Side-chain swaps in a minibinder against a TetR family regulator

The target was a TetR family transcriptional regulator from Actinomycetes, or possibly one domain of it. Its site was mostly helical, with a loop along one side.

Target sequence: MDRDTVLATALRLLDEVGLDGLSMRRLADALDIKAPTLYWHFADKRALLDALSAEIAAAAMDPVEHPLPGQAWPEWLADRARAFRRGLLAHRDGARLHAGTVPRAGDTTSLQRLVEMMIADGLSQEDTLGTVLAVSRYTVGCVIEEQQATEPLPDADRHFEHGLRVLLLGAQQDSLS

Starting binder, 63 residues: MKKYTRKDVEELIAYAEEQAKDDPNGLENVAQARKALDDGKISAQTAAVLLYLTLYMVARANQ

Modelled complex:
């Protein structure tokens, strides 16, 4: 039983039973293996969850790995936020999973390029960091709220886009100061 | 608005290692940022962003 098969099964279980229902025992049962075999791949539940979080993030961010030709950083960061939101929403409890884990860093070339574009456009290190964190926190917070609601939140997409625009306009104003 | 020097990043790395000492992925992420900086693949400014993102994730998850 390889690591990729274990992760794929765990992801399906996450969607089926949610984060609180996912356990090492349930995963071992779904794979038809004994628990010790599972612990060869993941030292504990947290290691499994960290790996799941990394898989979700990698899949979500792949389409926005590079800016479009000629795209400025505010539009590329917006596309990254949209992709990240879609990825978290695509899986049951995806935002809670993300918030409770520290995944291994994947390819950081994309984030490095974004940061360099922002600095080259005149943002300070403080404003660059603050902007990246603000967009990340905003995106995760919006998805947590949507996923915890007992009924679908009205106009969630439109409200997400509005707040994202406000954040990015604010970041651009700071660069002009 | 302080520009990050190599010395500033080394201090930030040490701080991040201490804060992430019980988080193997946090420590690995710090090590990856250090290596990228040492290899000349990222600037000190970019390394600082990566290190602060790691600190944020570690704090959010378990602190």

The binder's third helix lay against the target's Leu111, Val115, Leu129, Val132 and Leu133, while its second met the loop around Val102. All structures and binding outcomes here were computed, and none was measured. Each variant was made from the working design, the best so far, and compared with it.

1. According to the prediction, swapping methionine 1 to phenylalanine, leucine 50 to tryptophan and arginine 60 to glycine left binding about the same. Trp50 extended leucine's contact with the target's Leu111 to Ala105, Asp107 and Thr108. Phe1 lost the target's Ser124, and Gly60 gave up hydrogen bonds to its His98 and Ala99. Gains and losses may have cancelled, and the swaps were dropped.

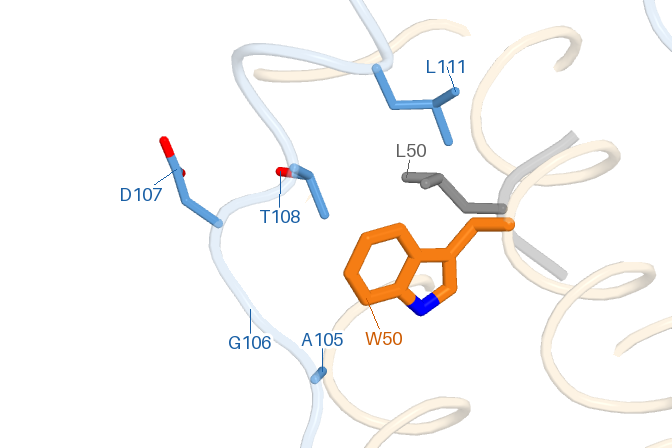
Leucine 50 to tryptophan near the target's Ala105, Thr108 and Leu111, with the old side chain gray, the new one orange and target residues blue. In every panel, a dashed line is a polar contact in that particular model; the description keeps to bonds found in a majority of the models.

2. Swapping arginine 60 to leucine alone kept predicted affinity essentially unchanged. Leucine cannot make arginine's side-chain hydrogen bonds and found no lasting partner, while the binder's Gln32 gained bonds to the target's Gly106 and Thr108 backbone. Arg60 stayed, though it appeared dispensable.

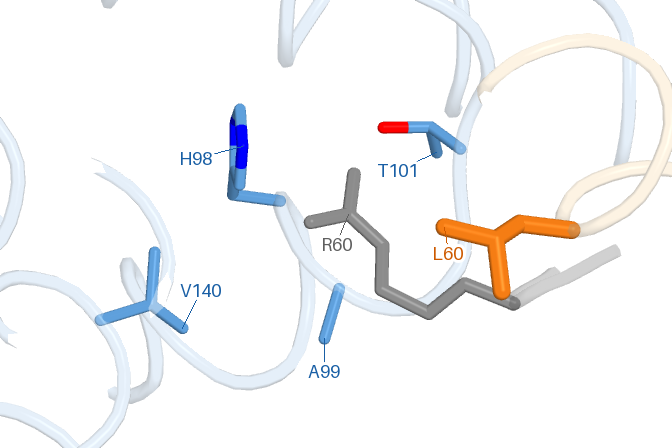
Arginine 60 to leucine beside the target's His98, Ala99 and Thr101.

3. With glutamate 28 to phenylalanine, affinity was estimated to be close to the working design's. Both side chains rested against the target's Arg104, so trading a negative charge for a ring brought no new partner. The swap was not kept.

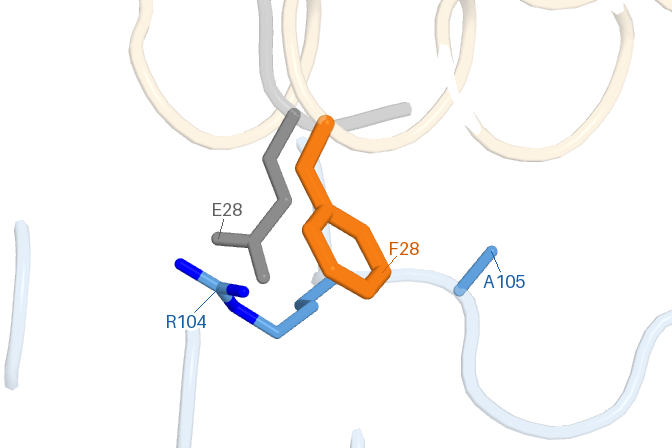
Glutamate 28 to phenylalanine near the target's Arg104 and Ala105.

4. Set against the working design, tyrosine 52 to phenylalanine was predicted to bind tighter. Either ring lay on the target's Leu129, and the binder's Val49 now also reached the target's Thr128. Removing the hydroxyl plausibly suited this oily surface, since a polar group is costly to bury without a partner. The variant became the working design.

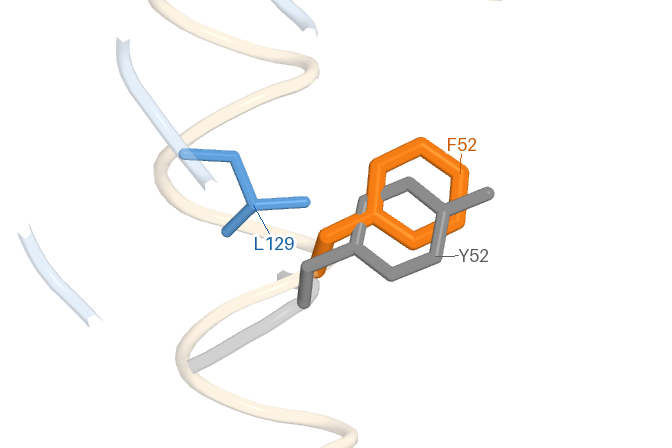
Tyrosine 52 to phenylalanine at the target's Leu129.

5. The prediction had alanine 61 to arginine binding much like the working design. Alanine had touched the target's Thr101. Arginine instead reached its Val102 and formed a salt bridge with its Asp50, but also approached its positively charged Arg46. Repulsion may have offset attraction, and Ala61 remained.

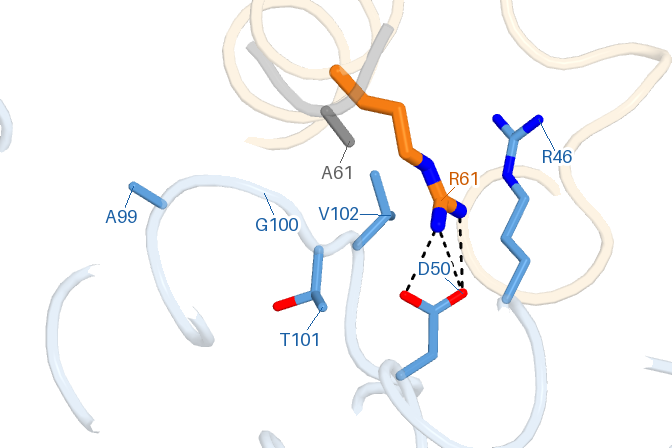
Alanine 61 to arginine near the target's Arg46, Asp50, Thr101 and Val102.

6. Together, aspartate 23 to glutamate, threonine 46 to serine and methionine 57 to tryptophan raised predicted affinity. Where methionine had only grazed the target's loop, the broad ring of Trp57 packed against Val102, Pro103, Thr108 and Leu111. Glu23 preserved a salt bridge to the target's Arg46, although it came near the like-charged Asp50. Ser46 retained threonine's hydrogen bond to the target's Glu116. Better packing was a plausible explanation, but no swap could claim the gain alone. All three were carried forward.

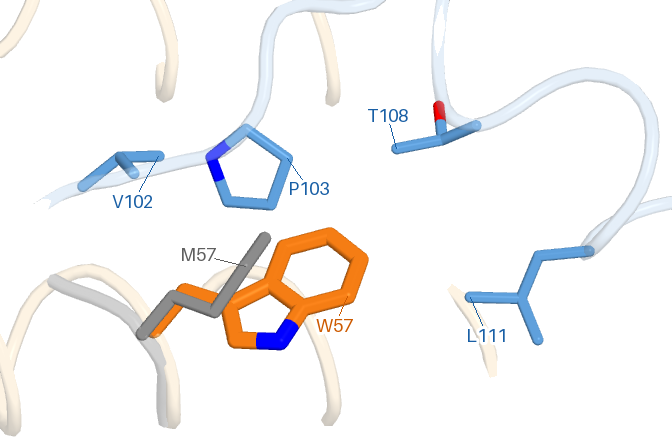
Methionine 57 to tryptophan among the target's Val102, Pro103, Thr108 and Leu111.

7. For arginine 60 to asparagine, estimated affinity was near the working design's. Arginine had bonded to the target's His98, Ala99 and Thr101, whereas the shorter asparagine just brushed Ala99. Those bonds may have been worth little more than bonds to water. The swap was set aside.

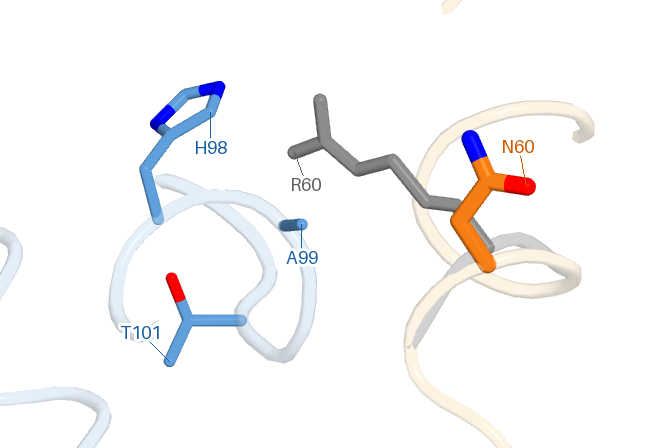
Arginine 60 to asparagine beside the target's His98, Ala99 and Thr101.

8. Compared with the working design, a variant combining glutamate 23 to phenylalanine, glutamate 28 to lysine and leucine 53 to valine was predicted to bind far more weakly. The binder adopted a different pose. Phe23 lost the salt bridge to the target's Arg46, and Lys28 had no stable contact. Leu53 had nestled among the target's Leu111, Leu129, Val132 and Leu133, but Val53 met Thr108, Leu111 and Gln112. The blame could not be divided, and all three swaps were discarded.

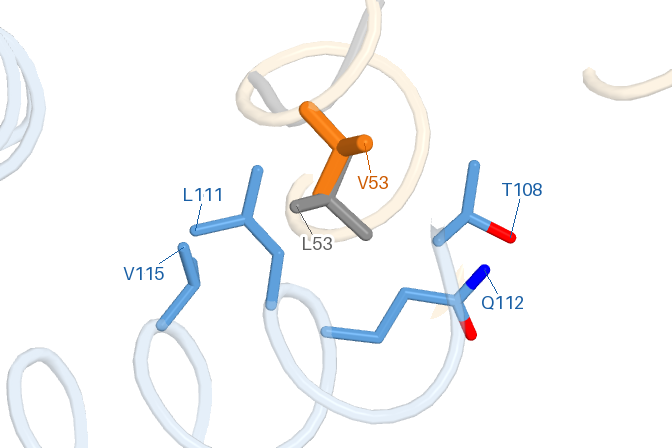
Leucine 53 to valine, with the old binder laid onto the new pose, near the target's Thr108, Leu111, Gln112 and Val115.

9. As modelled, glutamine 32 to asparagine, glutamine 45 to asparagine and arginine 60 to phenylalanine together made no real difference to binding. The shortened Asn32 lost hydrogen bonds to the target's Ala105 and Thr108, while Asn45 still touched its Ile119 and Gln125. Phe60 only skimmed its Ala99. The lost polar contacts seemed expendable, and the working design stood.

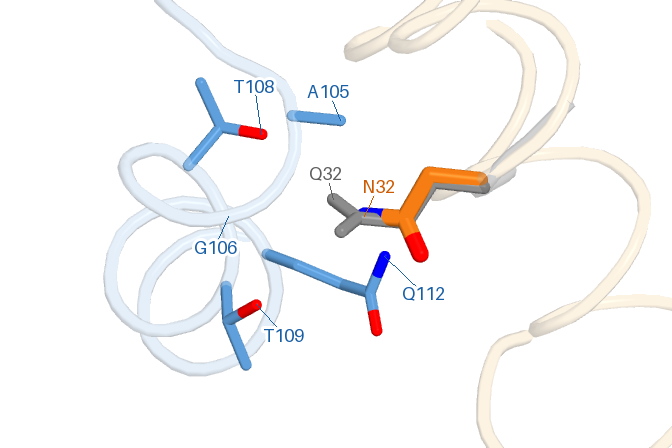
Glutamine 32 to asparagine near the target's Ala105, Thr108 and Gln112.

10. Swapping serine 46 to glutamine lowered predicted affinity. Glutamine touched the target's Val115, Glu116 and Ile119 but lost serine's hydrogen bond to Glu116. The binder's Ile42 and Ser43 also lost their hold on that glutamate. A short hydroxyl side chain probably fitted this spot better, and Ser46 was retained.

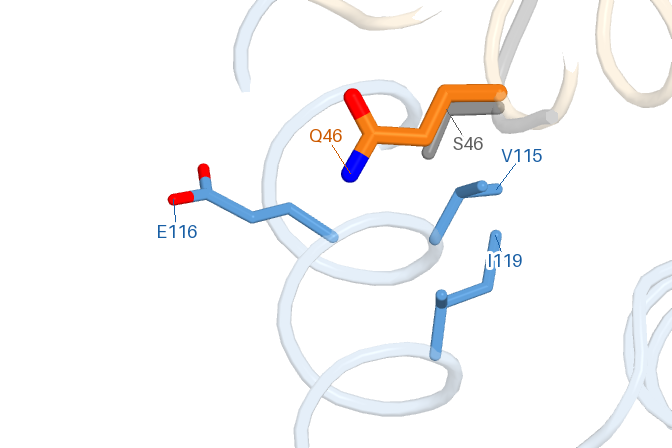
Serine 46 to glutamine near the target's Val115, Glu116 and Ile119.

11. With arginine 60 to glutamine, computed affinity stayed near the working design's. Like asparagine, glutamine abandoned arginine's hydrogen bonds and scarcely reached the target's Ala99. In both cases the binder's Ala61 backbone gained a bond to the target's Arg46, perhaps compensating. The swap was not adopted.

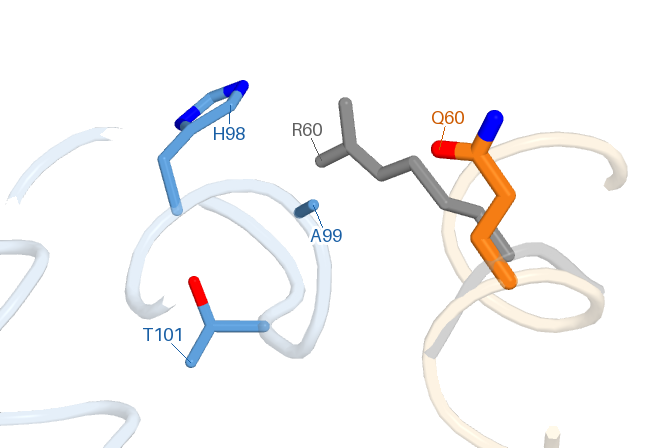
Arginine 60 to glutamine beside the target's His98, Ala99 and Thr101.

12. Leucine 53 to glutamine and the working design were predicted to bind about equally. Glutamine made only glancing contact with the target's Leu111, Leu129, Val132 and Leu133, where leucine had packed. A polar group would normally suit such a patch poorly, and the contacts did not explain the tolerance. Leu53 stayed, but the result cautioned against blaming this position alone for variant 8.

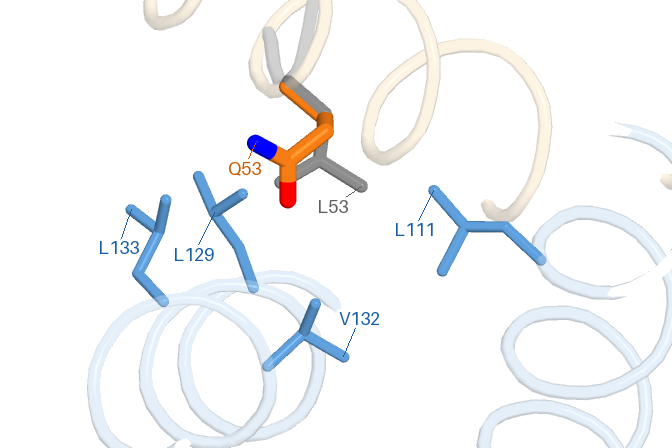
Leucine 53 to glutamine among the target's Leu111, Leu129, Val132 and Leu133.

13. By the prediction, threonine 54 to valine bound better than the working design. Neither residue held a contact with the target, and small shifts elsewhere, such as the binder's Ala48 meeting the target's Gln125, offered no clear explanation. Replacing a hydroxyl with a methyl may have improved the binder's internal packing. This became the working design.

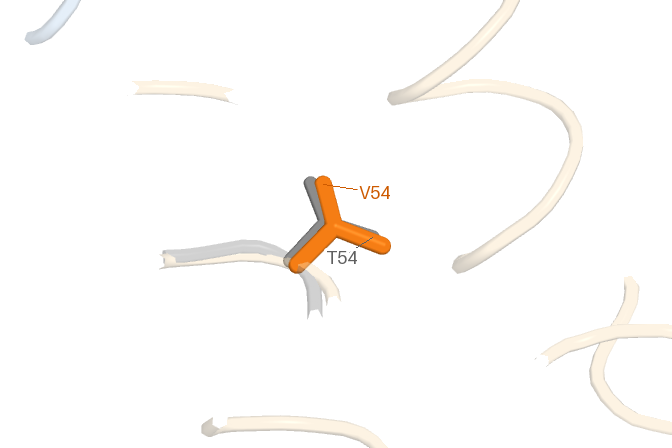
Threonine 54 to valine, with no target residue close enough to be drawn.

14. Changing alanine 48 to glutamate reduced predicted affinity. Alanine's packing against the target's Gln125 became a hydrogen bond, and the binder's Met1 lost the target's Ser124. The new bond may not have repaid the cost of drawing a charge away from water. Ala48 was kept.

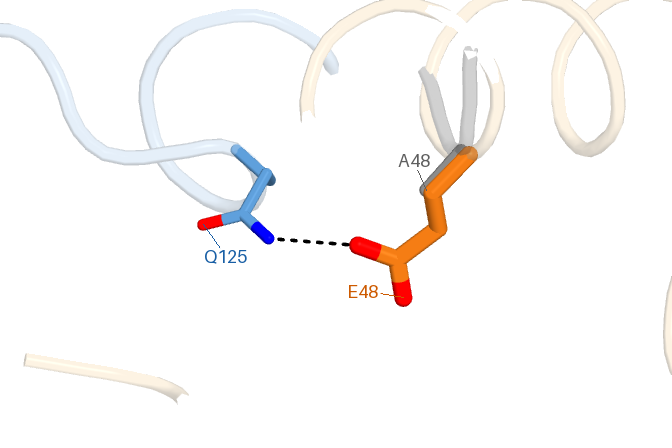
Alanine 48 to glutamate at the target's Gln125.

15. For asparagine 25 to tyrosine, estimated affinity fell far below the working design's. Asparagine had bonded to the target's Val102 backbone and fitted against Val102, Pro103 and Arg104. The variant could not be placed reliably, so its contacts were unknown. The bulky ring may have disrupted that close fit, and the swap was rejected.

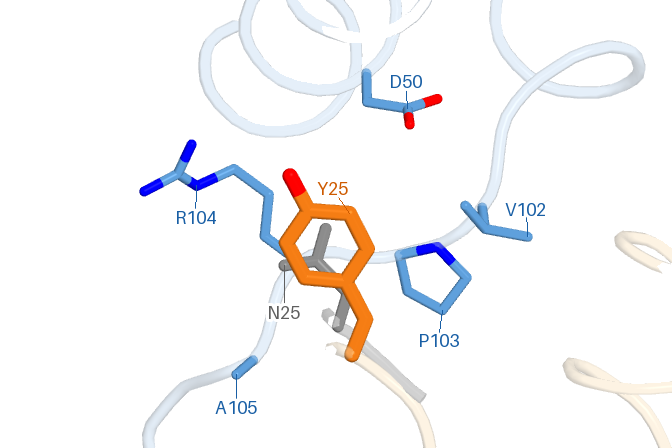
Asparagine 25 to tyrosine near the target's Asp50, Val102, Pro103 and Arg104.

16. Beside the working design, glutamate 23 to aspartate was expected to bind about the same. Both acids paired with the target's Arg46 and sat near its Asp50, with aspartate also touching its Val102. This reversal suggested that the gain in variant 6 came from position 46, position 57 or both. Glu23 remained.

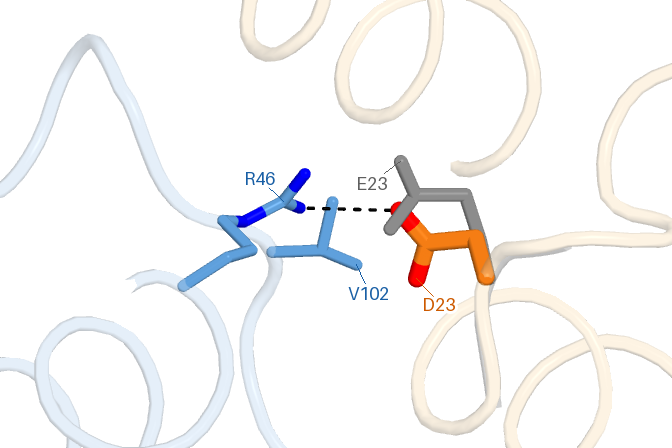
Glutamate 23 to aspartate near the target's Arg46 and Val102.

The best design was variant 13, which carried Glu23, Ser46, Phe52, Val54 and Trp57. It was predicted to bind far better than the starting binder, with a confidently modelled interface.

Final sequence: MKKYTRKDVEELIAYAEEQAKDEPNGLENVAQARKALDDGKISAQSAAVLLFLVLYWVARANQ

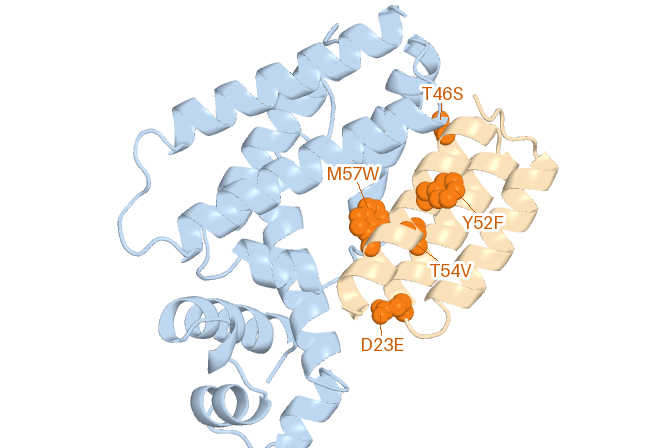
The whole final complex, with the target pale blue, the binder pale orange and side chains that differ from the start as orange spheres.

For this target, the predictions favored a nonpolar face on the binder's third helix: phenylalanine at 52 against the target's Leu129, valine at 54 without direct contact and, less certainly, tryptophan at 57 between the target's loop and Leu111. The binder's Val49, Leu50, Leu53 and Tyr56 completed that face, although 53 tolerated glutamine. Around it, they favored compact residues: asparagine at 25 against the target's Val102 backbone, serine at 46 bonded to its Glu116 and alanine at 48 beside its Gln125. Either acid served at 23, opposite the target's Arg46, and position 60 accepted every replacement tried. The swaps to avoid were a bulky ring at 25, glutamine at 46, glutamate at 48 and the combination of Phe23, Lys28 and Val53.